Fitting a minibinder to a TetR family regulator

How can a small protein grip a surface where glutamates, arginines and a few nonpolar groups lie side by side? The site on this actinomycete TetR family transcriptional regulator poses that problem for a 94-residue minibinder. Every structure and binding verdict here comes from computation, not experiment.

Target: MVDDAQDPDTPQARGGAAATIPTTPPGAGRRPLDRRRVLGAAVSFIDEHGIEALTMRRLGNHLGVEGMALYRHVSSREGLLDGVVETVVDELYGDPDVFLEPRHGWQDYLQRLAHGVRRLALAHPAVFPLVATRPPAAPWVRPPLRSLRWLESFLDALTGSGFSDGAAVAAYRAYTGFLLGHLLLEVSARGVPISSHDEEADAASPPAGALDGYPHVRRLEPLLSEDESAAEFEEALEELLERLERILRESRRG

Starting binder: MDLLEFLEDAIESSSEEQKKVLEALKALYKSIKENKDSKEDIASEFERYPDMSDKDYYLFYRMYYWLKIYQNSKNKEKVRDHLMKRIQKWLDRQ

Predicted structure:
């Protein structure tokens, strides 16, 4: 297992995951509630308790207000979750290691973006499945993890580097498919609650005899259970970028 | 074989253009071993070697991520072998 403290993308290496909003008793010197405070508290609540524990009542209690006061700032629980996704994705825009346009070529642009998204996923493992799967404003775009801002930046970076339009779209799909698939499995494997069923800490080993009849699984279970996620991410990212290089070279030849 | 020994052997047998990149990688390795692992430290290591291409910069940053993994890996031999394979692949393409 790779030590999380030495993984360059772990929250400890970055100085923390989510803003913790202090809970102040009602009427005791608290600042006025605004949308940013509500969304920040929701991110912190989900980071600590999971998505399934989030209700307007519980968030209100966390903020020291009545749940009804929250509706001034978000229209519904679903609107709250949309704002949570927006808030977490906006952390990429503040990440100094992520570029909005290439500075040292498209490969560096993509590796920095991939690590930025991985840092985001590891900082907000309970929120990340929402980021990866929640219906987009542009549902015809595949896969769904995106803001149009990042999609535009991505396509501009690749076409500006010589990718044909078709190659840039293929690259987008390959890159985001890898990134979302790997990171969803990585946050799931860390035992973070993703649903109410998982919230009950159901991370127990298989029952005795569960692998009878599956001899390859039984034999390979020790290797299958090793956490090599950082090295696997790096290796897969390298292989993907080499594949994209070949696609670029082939499109230039003709 | 030790990663530092690999780099020193490669430097000795490389062209002058390859040596420039390999010296930067050696300096990066020593910096990370000394726990100077901030992104700012990495940028200053790269800046000591002007005229490096985007592909050289990309290799340099790939090595940064792998060296962080190597430093704390329980499977150091596997990670070291990958690093050496990656560097050798780069040498062979030049």
């Amino acid at each position: 297992m790779v030590d999380d403290a030495q993984d360059p993308d772990t929250p400890q290496a970055r100085g923390g995951a989510a803003a913790t909003i202090p809970t102040t008793p009602p009427g005791a010197g608290r600042r006025p509630l605004d949308r940013r405070r509500v969304l920040g508290a929701a991110v912190s609540f989900i980071d600590e308790h999971g998505i399934e524990a989030l209700t307007m009542r519980r968030l209100g209690n966390h903020l020291g207000v009545e749940g009804m006061a929250l509706y001034r700032h978000v229209s519904s629980r679903e609107g709250l979750l949309d704002g949570v996704v927006e808030t977490v994705v906006d952390e990429l825009y503040g990440d100094p290691d992520v570029f909005l346009e290439p500075r040292h070529g498209w490969q560096d642009y993509l590796q920095r973006l991939a690590h930025g998204v991985r840092r985001l996923a590891l900082a907000h493992p309970a929120v990340f499945p929402l980021v990866a799967t929640r219906p987009p404003a542009a549902p015809w775009v595949r896969p769904p993890l995106r803001s149009l801002r990042w999609l535009e930046s991505f396509l501009d970076a690749l076409t500006g580097s010589g990718f044909s339009d078709g190659a840039a779209v293929a690259a987008y799909r390959a890159y985001t498919g890898f990134l979302l698939g790997h990171l969803l499995l990585e946050v799931s494997a860390r035992g973070v609650p993703i649903s109410s069923h998982d919230e009950e800490a159901d991370a127990a080993s298989p029952p005795a005899g569960a692998l009878d009849g599956y001899p390859h699984v039984r034999r390979l279970e020790p290797l299958l259970s090793e956490d090599e996620s950082a090295a696997e991410f790096e290796e897969a990212l390298e292989e993907l970028l080499e594949r994209l290089e070949r696609i670029l070279r082939e499109s230039r030849r003709g | 074989m030790d990663l530092l020994e690999f780099l020193e052997d490669a430097i000795e047998s490389s062209s002058e253009e390859q040596k420039k990149v390999l010296e930067a990688l050696k300096a990066l390795y020593k910096s990370i071993k000394e726990n100077k692992d901030s992104k700012e430290d990495i940028a200053s290591e790269f800046e000591r070697y002007p005229d490096m291409s985007d592909k050289d910069y990309y290799l340099f940053y790939r090595m940064y991520y792998w060296l962080k993994i190597y430093q704390n890996s329980k499977n150091k031999e596997k990670v070291r072998d990958h690093l050496m394979k990656r560097i050798q692949k780069w040498l062979d393409r030049q």

Each candidate makes one substitution in the baseline, the best binder so far. Substituted residues belong to the binder, and their contact partners to the target.

1. Problem: Loop residue Ser73 has no steady target contact. Is predicted binding diminished by p.Ser73Thr? Solution: No, it is enhanced, and this becomes the baseline. Thr73 also lacks steady contact, but binder Asn75 gains a hydrogen bond to target Glu228. The branched side chain may reposition the loop.

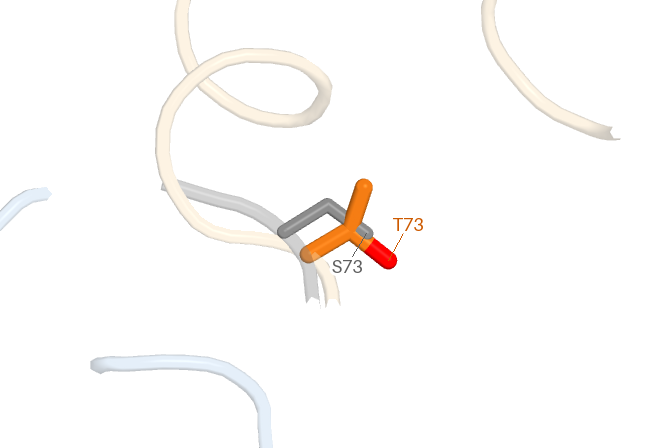
Position 73 in p.Ser73Thr, with the old side chain gray, the new one orange and no target residue (blue in later close-ups) near enough to draw. Only one of the repeated predictions is pictured each time, with dashes for its possible hydrogen bonds; the text goes by what most predictions agree on, which may be fewer bonds.

2. Problem: Ile32, in helix 2, makes no lasting contact with the target. True or false: p.Ile32Ala weakens predicted binding. Solution: True. Ala32 makes none either, so contacts offer no explanation; the smaller side chain may support the binder's fold less well.

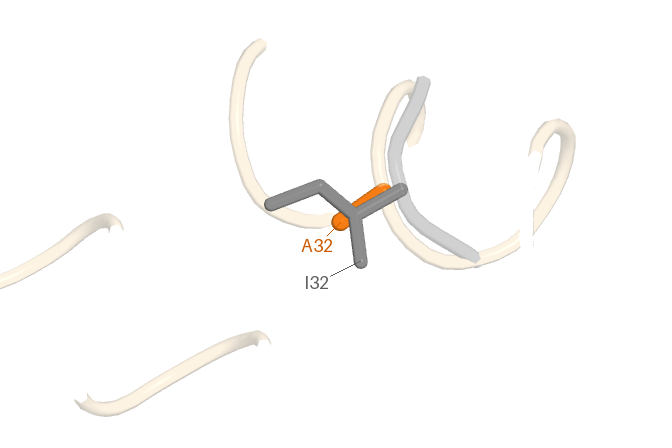
The p.Ile32Ala site, with no target residue close enough to show.

3. Problem: Asp54, in helix 4, rests against target His104 and Gly105. Would dropping p.Asp54Asn mean missing a better binder? Solution: No, predicted binding is about the same, and the baseline stands. Asn54 touches only His104, suggesting that neither the charge nor the Gly105 contact is essential.

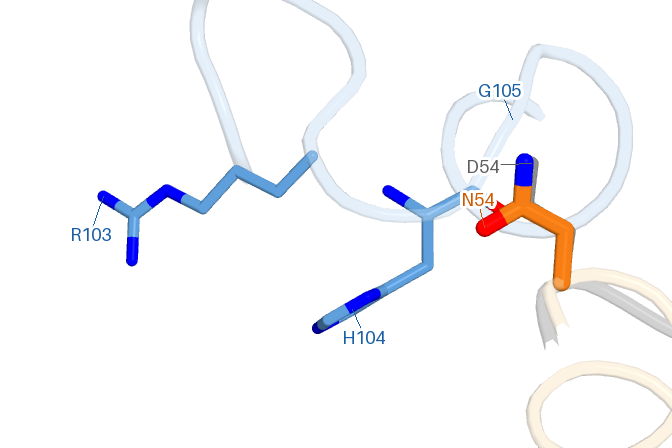
The p.Asp54Asn site beside target Arg103, His104 and Gly105.

4. Problem: Tyr65, in helix 4, meets target Pro8, Asp9, His115 and Glu234, and hydrogen-bonds to Asp9 and Arg119. What verdict does p.Tyr65Phe earn? Solution: Unfavourable; predicted binding falls. Phe65 keeps only His115 and Glu234, and binder Tyr64 and Lys68 leave Pro8. The missing hydroxyl probably helps secure that target loop.

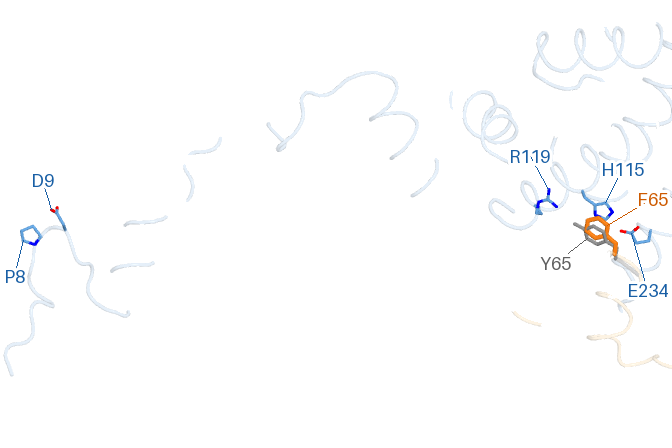
The p.Tyr65Phe site with target Pro8, Asp9, His115, Arg119 and Glu234.

5. Problem: Trp66, in helix 4, lies against target Ala231, Glu234, Glu235 and Glu238, hydrogen-bonding to the last. Does p.Trp66Phe help, hurt or do neither? Solution: It hurts predicted binding badly. Phe66 reaches only Glu234 and Glu235, probably because it lacks the indole's breadth and NH donor.

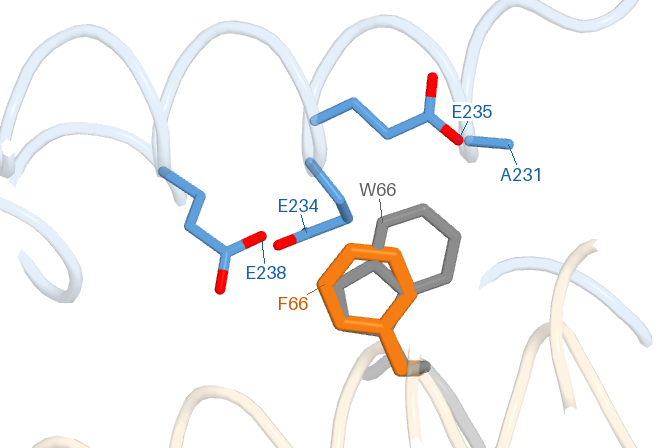
The p.Trp66Phe site with target Ala231, Glu234, Glu235 and Glu238.

6. Problem: Arg62, in helix 4, forms salt bridges with target Glu234 and Glu238. How does p.Arg62Ser alter the interaction? Solution: It is predicted to strengthen, giving a new baseline that retains Thr73. Ser62 merely grazes Gln111, Glu234 and Glu238. Binder Arg93 gains a salt bridge to Glu245, though Arg86 loses one to Glu242 and Trp66 stops packing against Glu238. Perhaps removing the bulky arginine lets the helices settle better.

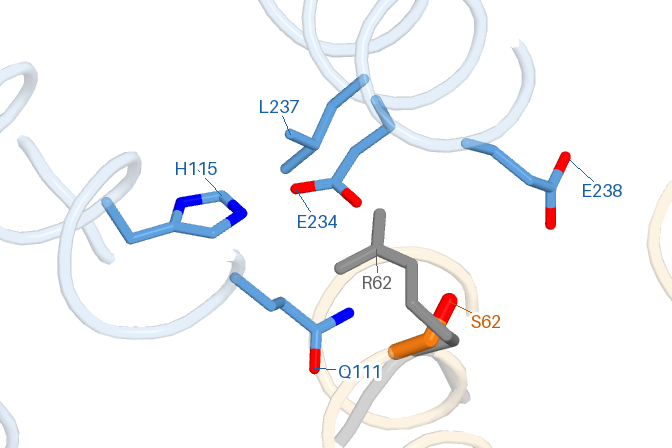
The p.Arg62Ser site with target Gln111, His115, Glu234, Leu237 and Glu238.

7. Problem: Tyr58, in helix 4, nestles against target Gln107, Gln111 and Leu241. Does p.Tyr58Thr diminish predicted binding? Solution: Yes. Thr58 keeps Gln107 and makes a backbone hydrogen bond to Gln111 but loses Leu241. It probably cannot fill the space the ring leaves.

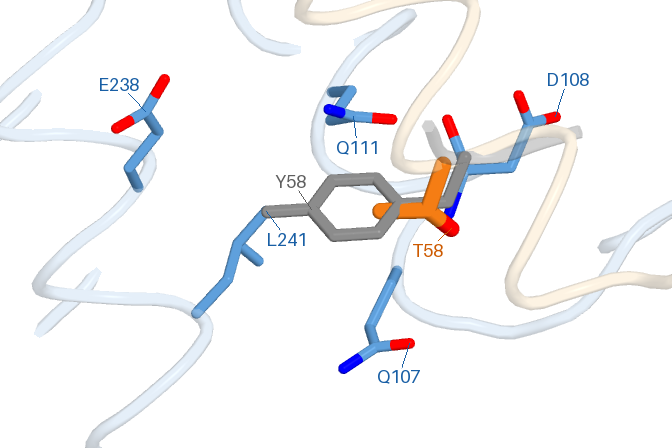
The p.Tyr58Thr site with target Gln107, Gln111 and Leu241.

8. Problem: Tyr61, in helix 4, leans on target Gln111 and Arg112. True or false: with p.Tyr61Leu, predicted binding falls below the baseline. Solution: True. Leu61 keeps both partners, so its contact pattern does not explain the decline. A flat ring may suit arginine's guanidinium group better.

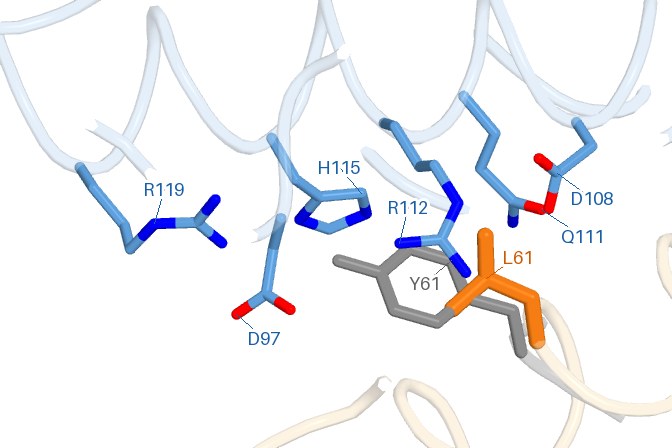
The p.Tyr61Leu site with target Gln111, Arg112 and their neighbours.

9. Problem: His82, in helix 5, hydrogen-bonds to target Glu238. Would discarding p.His82Asn forfeit a better binder? Solution: No; predicted binding declines. Asn82 only brushes Glu235. Its amide can donate hydrogen bonds but seems too short to reach Glu238.

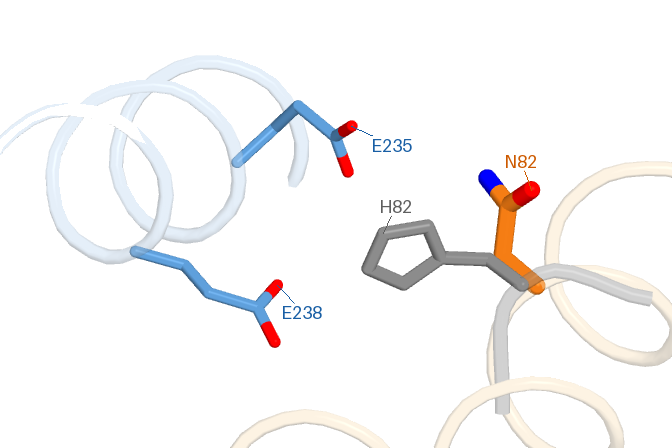
The p.His82Asn site with target Glu235 and Glu238.

10. Problem: Arg93, in helix 5, forms a salt bridge with target Glu245 but sits near positively charged Arg249. What is the verdict on p.Arg93Ala? Solution: Neutral; predicted binding is essentially flat, and the baseline stays. Ala93 has no steady contact, so the lost attraction and relieved repulsion may cancel.

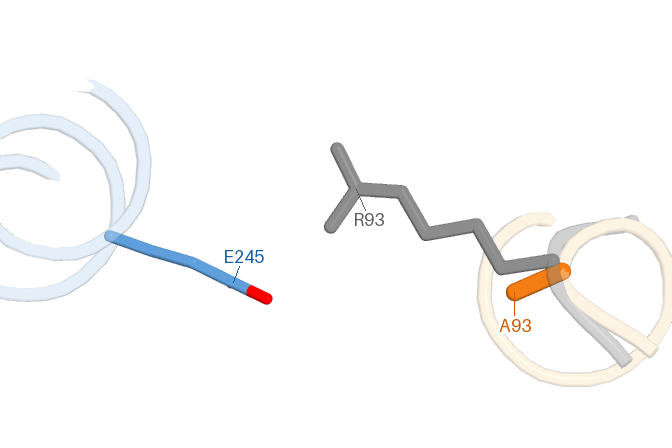
The p.Arg93Ala site beside target Glu245.

11. Problem: The baseline's Tyr58 contacts target Gln107, Gln111 and Leu241. Rate p.Tyr58Leu: helpful, harmful or neutral? Solution: Very harmful to predicted binding. Leu58 retains only Gln107. Hydrophobicity alone apparently cannot replace the ring's shape and reach.

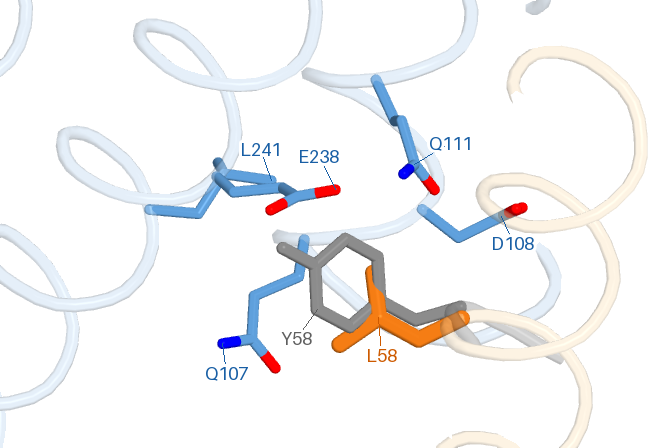
The p.Tyr58Leu site with target Gln107, Gln111 and Leu241.

12. Problem: State how p.Tyr58Lys, replacing that same ring against target Gln107, Gln111 and Leu241, alters the interaction. Solution: The predicted interaction is greatly diminished. Lys58 touches Gln107 and makes a backbone hydrogen bond to Gln111. Like threonine and leucine, it misses Leu241, suggesting that length is no substitute for a broad ring.

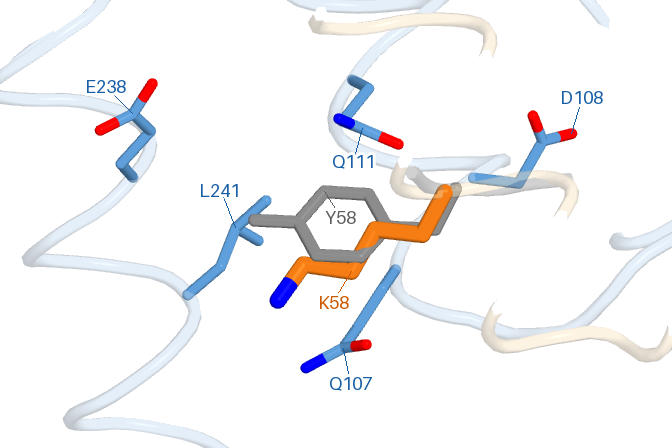
The p.Tyr58Lys site with target Gln107, Gln111 and Leu241.

13. Problem: Arg86, in helix 5, presses against target Glu238 and forms a salt bridge with it. Is predicted binding diminished by p.Arg86Tyr? Solution: Yes, sharply. Tyr86 still touches Glu238, but the salt bridge is gone. This acidic patch probably needs the positive charge.

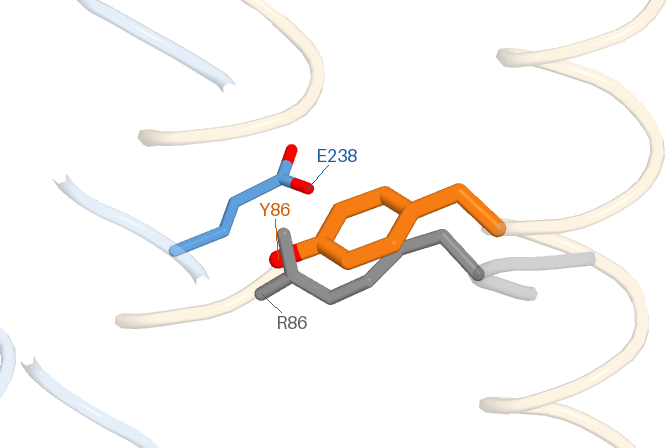
The p.Arg86Tyr site beside target Glu238.

14. Problem: Phe46, in helix 3, just skims target Arg112. True or false: p.Phe46His lowers predicted binding. Solution: True. His46 grazes His104 instead, while binder Lys39 loses its salt bridge to Asp97 and Tyr64 leaves Pro8. The more polar ring may disturb the binder's own packing.

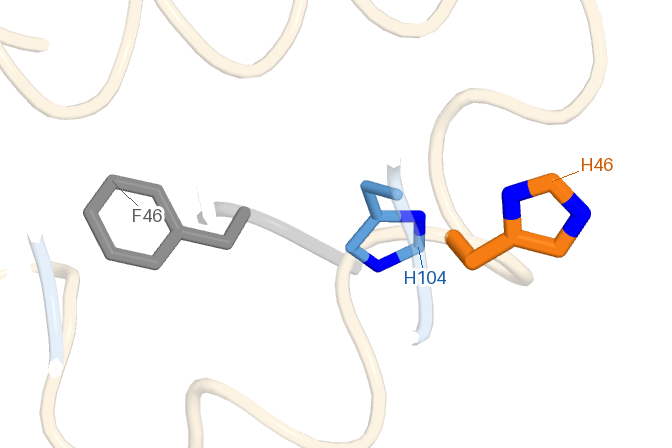
The p.Phe46His site near target His104, with the old binder overlaid on the new pose.

15. Problem: Ile69, in helix 4, covers target Ala230, Ala231 and Glu234. Would omitting p.Ile69Glu mean overlooking a better binder? Solution: No; predicted binding drops. Glu69 forms a salt bridge with Arg118 but loses all three former partners. A carboxylate probably suits two alanines and a glutamate poorly.

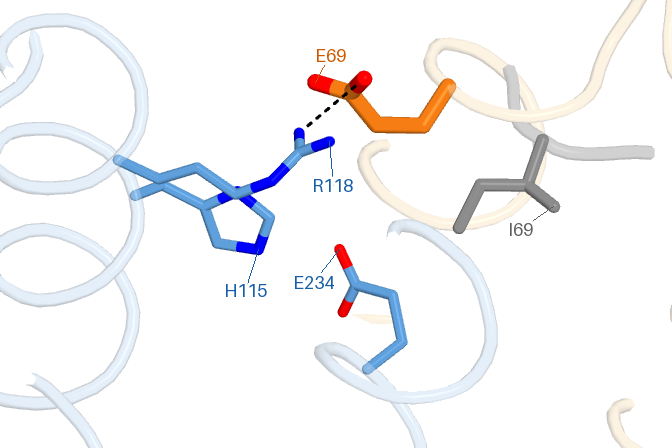
The p.Ile69Glu site with target His115, Arg118 and Glu234, the old binder overlaid on the new pose.

The best design is candidate 6, carrying p.Ser73Thr and p.Arg62Ser. Its interface is modelled with confidence, and it is predicted to bind better than the starting binder.

Final binder: MDLLEFLEDAIESSSEEQKKVLEALKALYKSIKENKDSKEDIASEFERYPDMSDKDYYLFYSMYYWLKIYQNTKNKEKVRDHLMKRIQKWLDRQ

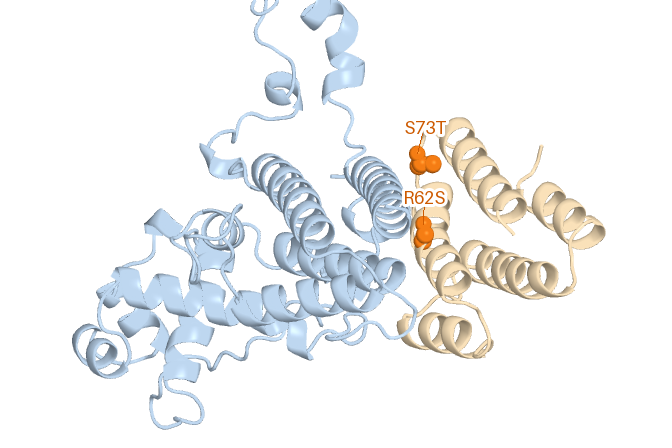
The final complex, with the target pale blue, the binder pale orange and the substituted side chains as orange spheres.

What does this target want? The predictions favour an aromatic face on binder helix 4: Tyr58 reaching target Leu241, Tyr61 against Arg112, Tyr65 offering its hydroxyl to Asp9 and Arg119, and Trp66 spanning Ala231 to Glu235. Beside these, nonpolar Ile69 covers the target's alanines. On binder helix 5, they favour a hydrogen-bonding histidine at 82 and a positive arginine at 86, both facing target Glu238.

Small serine is preferred to arginine at binder position 62, and threonine to serine at 73, while 54 tolerates asparagine and 93 alanine. The predictions argue against trimming or replacing the interface rings, placing an acid at 69, removing the charge at 86, or assuming that Ile32 and Phe46 are expendable because they make little or no target contact.